Target, a DUF1934 domain-containing protein from Bacillota: MNNIKMKITTVQTVDDAGNEDIIELVTEASMEHEHDYIIVNYDESDITESKGTRTRLKIYKDRLIVTKVGTLSSRMEFEENKSYSNLYTTPYGNFDLNFNTIAYKNGLDEHGKGTISIEYRIIFSGSEESYNKMIIDIF

Starting minibinder, 74 residues: MSEKAELKDIEFEEDGITITLTAVPDDDGYATVYINLDKEKGNRYLRIRKRVPATMSLEEIIAKVLFFIAFFLI

This is the structural model for those sequences.
Amino acid sequence: MNNIKMKITTVQTVDDAGNEDIIELVTEASMEHEHDYIIVNYDESDITESKGTRTRLKIYKDRLIVTKVGTLSSRMEFEENKSYSNLYTTPYGNFDLNFNTIAYKNGLDEHGKGTISIEYRIIFSGSEESYNKMIIDIF
Amino acid sequence: MSEKAELKDIEFEEDGITITLTAVPDDDGYATVYINLDKEKGNRYLRIRKRVPATMSLEEIIAKVLFFIAFFLI
């Protein structure tokens, strides 16, 4: 288990005018190497209103699984050309999210350092759709 | 200067986190909202740039941003 630094940048496009919203997180995380995947954990309680939420990334060569547990609960799976529906549980209610993964690239080296890129669409509550590009940098 | 879509600057600190919110009107009926939650002098942060209608109140902006964080931050 090693402490690492991680930057997650998501650029979201939600309308025909090409307006882009950006969210960028820089945080410390822990990393564990397993046989077929890498585990990364970080805690959101230090920086967001989601106190008591931990996020775990399971990083495979061909997919990413993200689990949030605590005040927010969800499981998201990103695998190229696949769609998954997940229940996202919050203090204000439960929401169905559908994640459609267009592309997944795992550029991590043998030490778990490098860049993961994901291109995907989200359909929130059955009708709203967003196009997303996410870059995960591990130092 | 008496404009309804004027710049809003809010800064406060809670639990070692410096929180800033700036809303800047654009010339297309929208405003660009910049939010920064900064801890450890930039070693840990969450930064958001989001476009919203220029007529949106501060309360509505905060609700939109909290929703954006909750559902679109992995």
């Amino acid at each position: 288990m090693n402490n690492i630094k991680m930057k997650i940048t998501t650029v979201q496009t939600v309308d025909d005018a090409g307006n882009e919203d950006i969210i960028e997180l820089v945080t410390e995380a822990s990393m564990e190497h397993e046989h077929d995947y890498i585990i990364v954990n970080y805690d959101e309680s230090d920086i967001t209103e989601s106190k008591g939420t931990r996020t775990r990334l399971k990083i495979y060569k061909d997919r990413l699984i993200v689990t949030k547990v605590g005040t927010l609960s969800s499981r998201m799976e990103f695998e190229e050309n696949k769609s998954y529906s997940n229940l996202y549980t919050t203090p204000y209610g439960n929401f169905d999210l559908n994640f459609n993964t267009i592309a997944y690239k795992n550029g991590l080296d043998e030490h778990g350092k490098g860049t993961i890129s994901i291109e995907y669409r989200i359909i929130f509550s059955g009708s709203e759709e967003s196009y997303n590009k996410m870059i995960i940098d591990i130092f | 200067m008496s404009e309804k879509a004027e710049l809003k600057d809010i800064e406060f600190e809670e639990d070692g986190i410096t929180i800033t919110l700036t809303a800047v009107p654009d010339d297309d009926g929208y405003a660009t909202v910049y939010i920064n939650l900064d801890k450890e002098k930039g070693n840990r942060y969450l930064r958001i740039r989001k476009r919203v209608p220029a007529t949106m109140s501060l309360e509505e902006i905060i609700a939109k941003v909290l929703f954006f964080i909750a559902f679109f931050l992995i």

The site spans a target β-sheet and its neighbouring loops. The binder's fourth strand (Arg44 to Arg51) pairs with the target strand around Ile22 to Val26, while its helix and C-terminal tail lie against a largely hydrophobic surface. All structures and binding effects here come from computation, not experiment. Mutations always refer to the binder, and each variant is compared with the template, the best design so far.

K50L/F68W decreases predicted affinity relative to the starting design. On the binder's pairing strand, Leu50 still touches target Asp21 but cannot keep the lysine's salt bridge. In the helix, Trp68 reaches target Gln12 and leaves Ile22. The lost charge pair or the added bulk could be responsible.

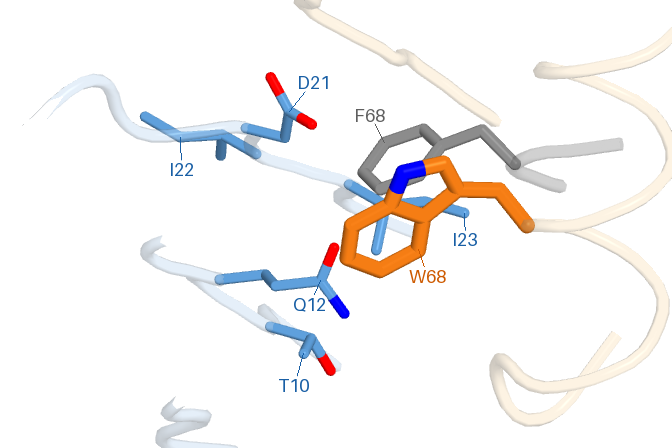
F68W beside target Gln12, Asp21, Ile22 and Ile23, with the old side chain gray, the new one orange and target residues blue. Dashes in these pictures mark polar contacts in a single prediction; the description keeps to bonds found in a majority of the models.

Predicted affinity decreases with F67W/F68Y, both in the helix. Trp67 moves from target Phe124 to Phe95. Tyr68 hydrogen-bonds to target Gln12 and Asp21 but leaves Ile22, and binder Leu46 and Leu73 lose target Ile23. The polar gains may not repay the lost packing.

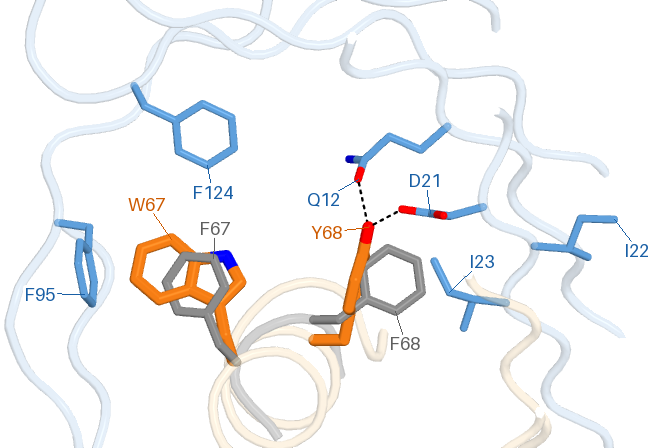
F67W/F68Y with target Gln12, Asp21, Ile22, Ile23, Phe95 and Phe124.

A70S/F72Y leaves predicted affinity about the same. Ser70 preserves the backbone hydrogen bond to target Tyr88. Tyr72 packs on target Gln12 and Ile122 as phenylalanine does, and adds hydrogen bonds to Thr10 and Gln12 without evident benefit. The template is retained.

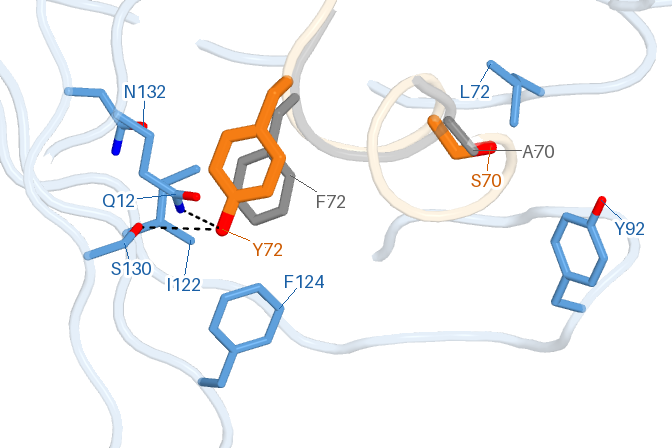
A70S/F72Y near target Gln12, Ile122 and Phe124.

With L37E/R51Y, predicted affinity decreases. Leu37, on the binder's third strand, packs on target Ile47. Glutamate adds hydrogen bonds to that loop but puts a negative charge beside target Asp46, which loses its salt bridge with binder Arg44. Tyr51 trades a hydrogen bond to target Asn19 for packing on Val14 and Asn19. Repulsion plausibly contributes.

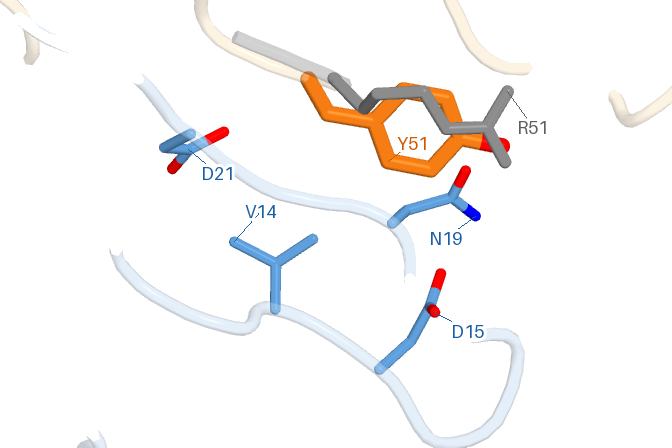
R51Y near target Val14, Asn19 and Asp21.

L46A/F72Y sharply decreases predicted affinity. Leu46 extends from the pairing strand onto target Ile23 and Leu25, whereas alanine makes only glancing contact. Tyr72 here rests on target Thr10, Gln12 and Ile23. Because F72Y is tolerated alongside A70S, the missing leucine is the likelier cause.

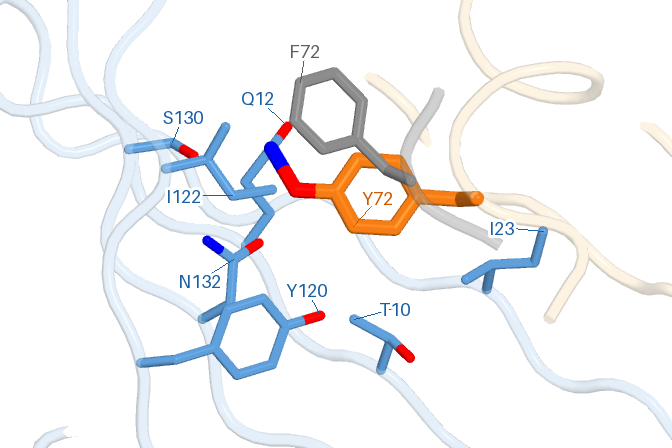
F72Y among target Thr10, Gln12, Ile23 and Ile122.

R47D/R51Y decreases predicted affinity. Asp47 maintains backbone pairing with target Glu24 but brings a like charge close to it. Tyr51 packs on target Val14 and Asn19, this time keeping the Asn19 hydrogen bond. Both mutations remove positive charge beside an acidic target strand, a possible source of the loss.

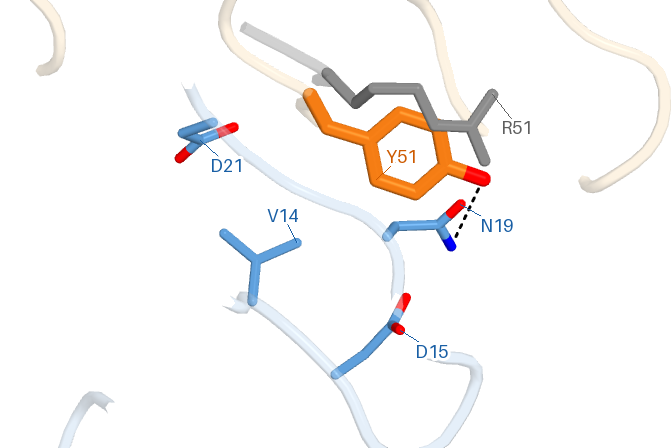
R51Y with target Val14, Asp15, Asn19 and Asp21.

For K39F/I74L, predicted affinity also falls. Phe39 touches target Ser45 in place of the lysine's salt bridge to Asp46. At the binder's C terminus, Leu74 leaves target Val66, Met76, Phe78 and Met134 for Ile8, and its backbone hydrogen bond switches from Tyr42 to Lys68. Either change could be costly.

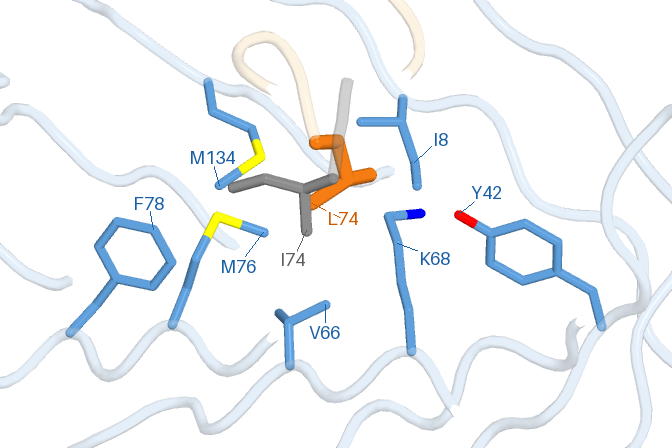
I74L among target Ile8, Tyr42, Val66, Lys68, Met76 and Met134.

I69F/L73T lowers predicted affinity. Phe69, in the helix, packs on target Ile23 and Glu44, where isoleucine has little contact. In the tail, the smaller, polar Thr73 keeps target Ile23 but gives up Leu25. Binder Leu46 also loses Ile23, suggesting poorer coverage of this hydrophobic pair.

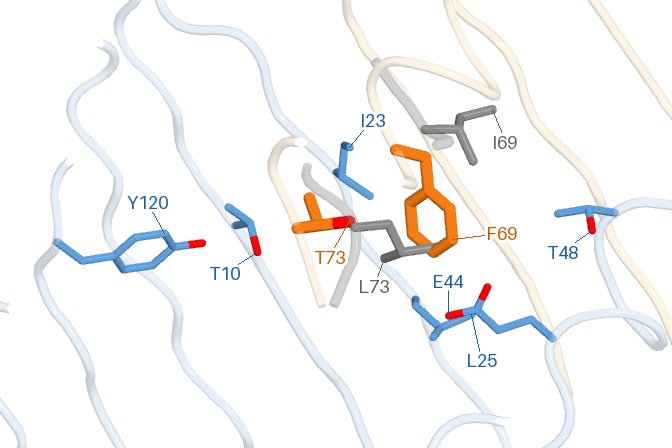
I69F/L73T beside target Ile23, Leu25 and Glu44.

Predicted affinity decreases for L46R/F71L. Arg46 forms a salt bridge with target Glu44 but leaves Ile23, and the binder's salt bridges to Asp46 disappear. In the helix, Leu71 retains target Tyr88 and Phe95 while losing Thr90 and Phe124. The new charge pair appears insufficient to offset these losses.

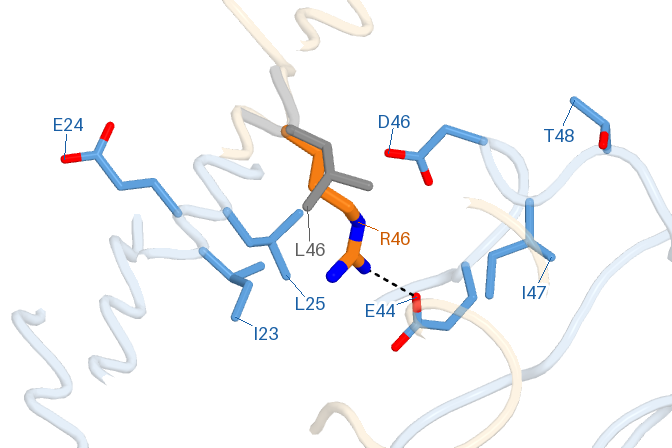
L46R near target Ile23, Leu25, Glu44 and Asp46.

R47Y/R49Y likewise decreases predicted affinity. The tyrosines preserve strand pairing with target Glu24 and Ile22, and only the hydrogen bond from Arg49 to the backbone of target Glu20 is lost. The contacts explain little, although removing positive charge near these glutamates may matter.

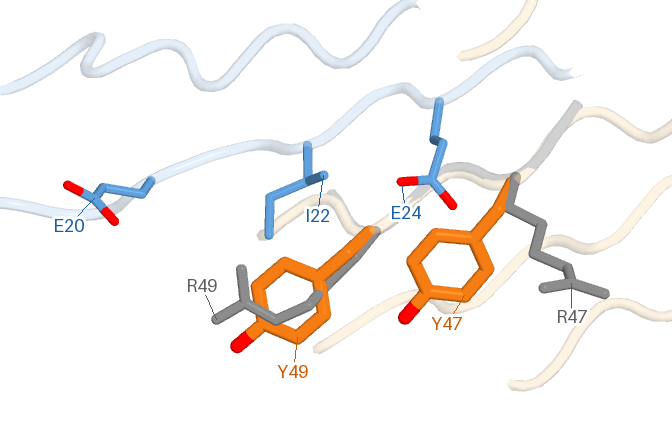
R47Y/R49Y alongside target Glu20, Ile22 and Glu24.

R49K/F67W increases predicted affinity and becomes the template. Lys49 keeps the positive charge, pairing and packing at target Ile22, though not the Glu20 hydrogen bond. Trp67 again exchanges target Phe124 for Phe95. These contacts do not account for the gain, and neither mutation can be credited alone. The result does cast suspicion on Tyr68 in the earlier F67W/F68Y variant.

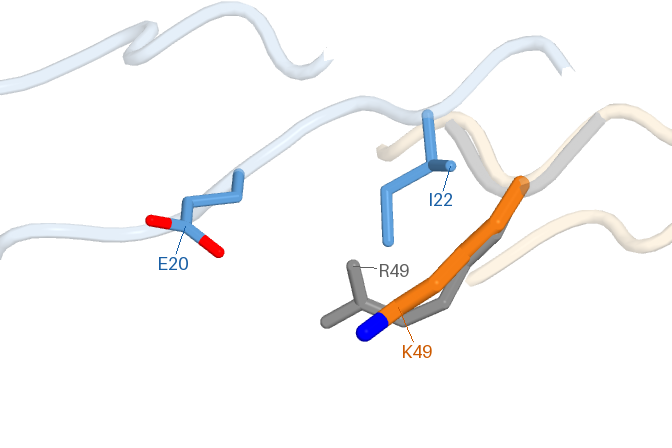
R49K beside target Glu20 and Ile22.

R44Q/I48V has little effect on predicted affinity and is not carried forward. Gln44, at the start of the pairing strand, loses the salt bridge to target Asp46 but hydrogen-bonds to Thr27, Ser45 and the Asp43 backbone, perhaps in compensation. Val48 packs on target Ile23 as isoleucine does.

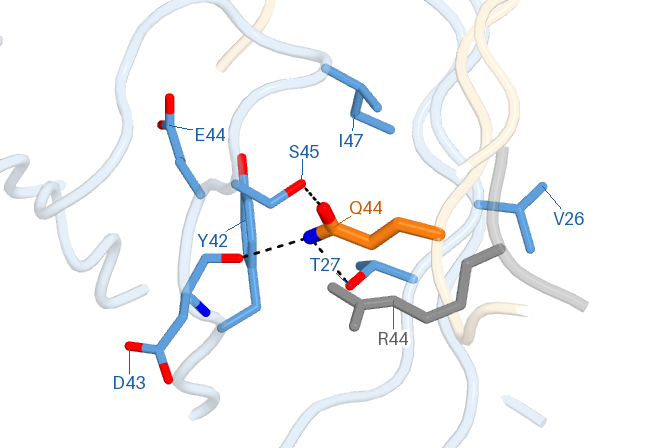
R44Q near target Thr27, Asp43, Ser45 and Ile47.

Predicted affinity is essentially unchanged by Y45E/I74L, so the template stands. Glu45 keeps backbone pairing with target Val26 but sheds the tyrosine's side-chain contacts with Glu24 and Val26. Leu74 now retains target Val66 and Met134 and adds Ile8 and Met76. Both mutations may be tolerated, or their effects may cancel.

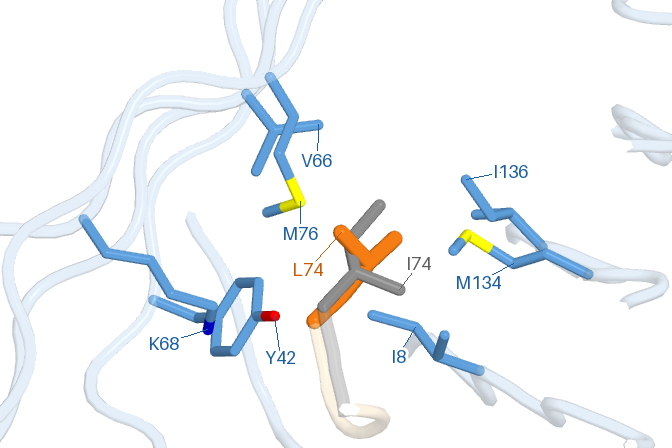
I74L with target Ile8, Val66, Met76 and Met134.

R51E/L73F causes a large decrease in predicted affinity. Glu51 still contacts target Asn19 and Asp21, and Phe73 still packs on Ile23 and Leu25, so the contacts offer no explanation. Charge reversal near the acidic target strand and crowding by the ring are both possible.

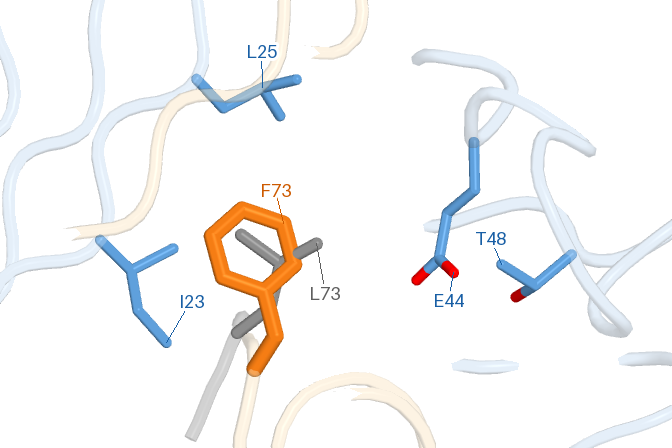
L73F against target Ile23 and Leu25.

With R47Y/I74M, predicted affinity declines. Tyr47 adds packing on target Ile22 and Glu24 but removes a positive charge. Met74 touches target Val66 and Met76 while losing Met134 and the backbone hydrogen bond to Tyr42, suggesting that the flexible side chain seats the tail less well.

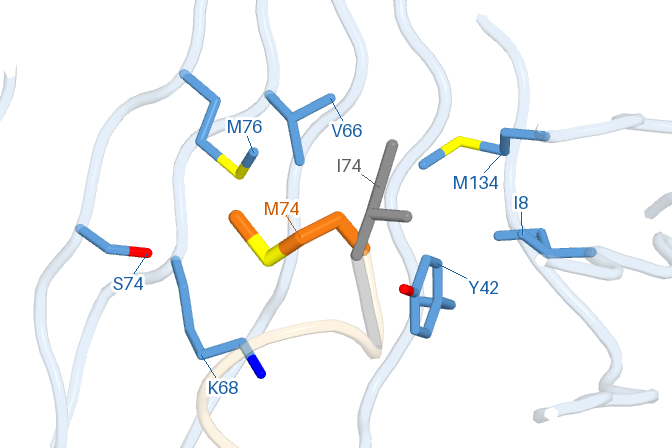
I74M among target Tyr42, Val66, Met76 and Met134.

F71E/L73K decreases predicted affinity. Glu71 leaves target Phe95 and Leu97 for Phe124. Lys73 gains a salt bridge to target Glu44, but loses Leu25 and approaches the like charge of Lys68. Placing charged groups against hydrophobic surface probably carries a desolvation cost.

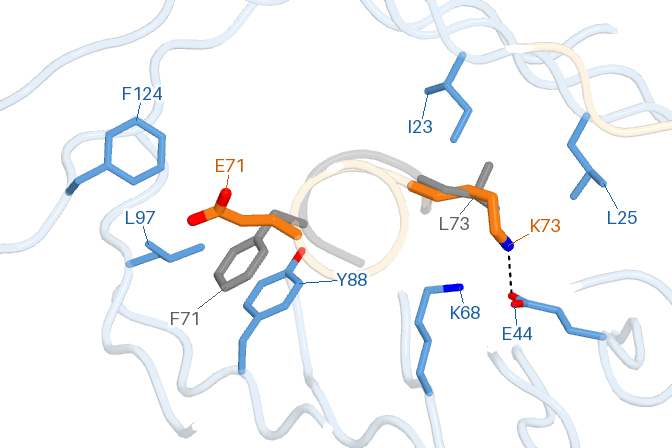
F71E/L73K near target Leu25, Glu44, Lys68, Leu97 and Phe124.

Predicted affinity drops steeply with L46Y/R47I. Tyr46 keeps target Leu25 but shifts from Ile23 toward Ile47 and Thr48. Ile47 of the binder pairs with and packs on target Glu24, while binder Tyr45 loses its contacts there. Poorer fit at position 46 and lost charge at 47 may both contribute.

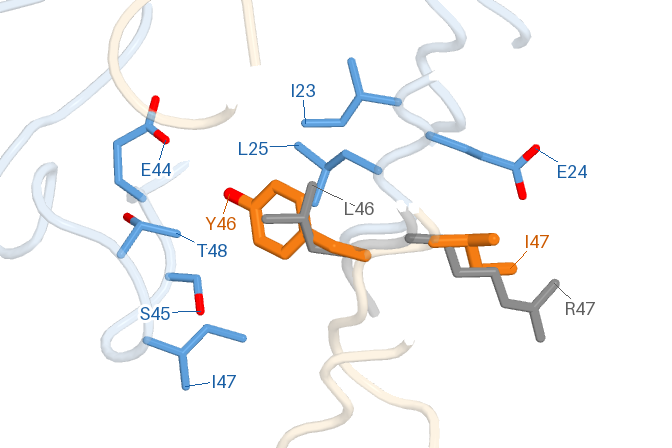
L46Y/R47I with target Ile23, Glu24, Leu25, Ile47 and Thr48.

F71I/F72N increases predicted affinity, and both helix mutations enter the template. Ile71 keeps target Leu97 and releases Phe95. Asn72 replaces packing on target Gln12, Ile122 and Phe124 with a hydrogen bond to Gln12, and binder Leu46 gains target Ile47. Smaller side chains may let the helix settle more comfortably, but their individual effects are unresolved.

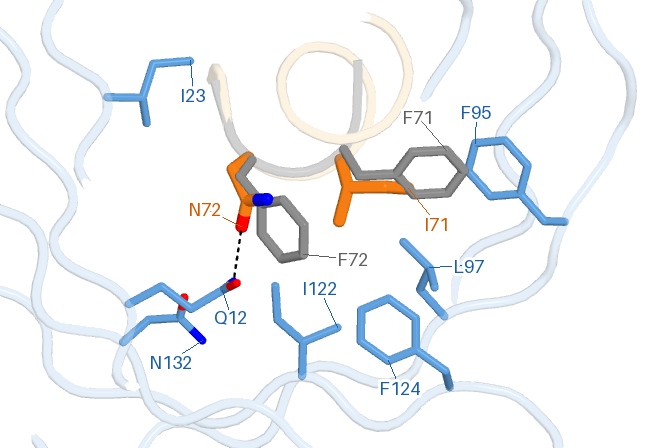
F71I/F72N beside target Gln12, Phe95, Leu97, Ile122 and Phe124.

K50E/I74Y greatly decreases predicted affinity. Glu50 turns the salt bridge with target Asp21 into a like-charge encounter. Tyr74 loses the isoleucine's packing on target Ile8, Val66, Met76 and Met134, and binder Leu73 leaves target Leu25. Repulsion and a displaced tail are both plausible causes.

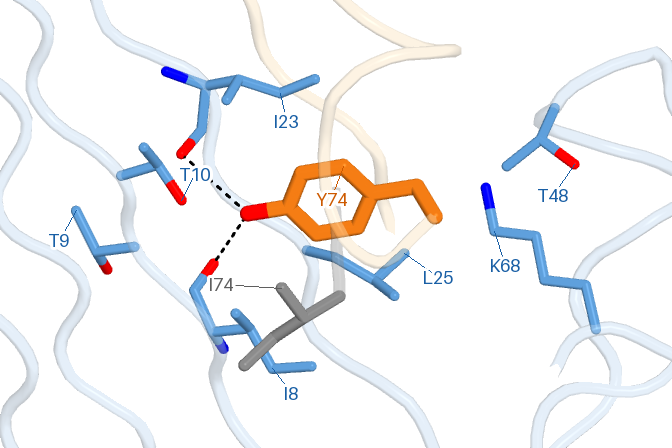
I74Y near target Ile8, Leu25 and Lys68, with the old binder superimposed on the new pose.

The best design carries R49K/F67W/F71I/F72N. Its predicted affinity is far higher than that of the starting design, and its interface is modelled with confidence.

Final sequence: MSEKAELKDIEFEEDGITITLTAVPDDDGYATVYINLDKEKGNRYLRIKKRVPATMSLEEIIAKVLWFIAINLI

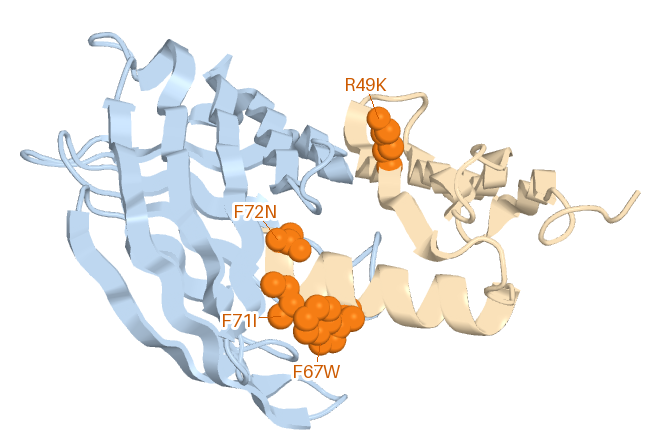
The final complex, with the target pale blue, the binder pale orange and side chains that differ from the start as orange spheres.

For this target, the predictions favor a binder strand paired along Ile22 to Val26, with hydrophobic cover for Ile23 and Leu25. Binder Leu46 and Leu73 supply that cover, supported by Phe68 and an isoleucine or valine at 48. A branched aliphatic residue at 74 suits the target pocket of Ile8, Val66, Met76 and Met134. Positive side chains are favored near the target's acidic residues: Arg47, Lys49, Lys50 and Arg51 along the strand, and Lys39 opposite target Asp46. In the helix, the favored combination is Trp67, a compact hydrophobic residue at 71 against target Leu97, and a small polar one at 72 facing target Gln12. Positions 44, 45 and 70 appear more permissive.

Because every variant pairs mutations, these preferences remain inferences. The predictions argue against acidic residues at 37, 47, 50 and 51, charges at 46, 71 and 73, shrinking either Leu46 or Leu73, and larger aromatic side chains at 46, 68, 73 and 74.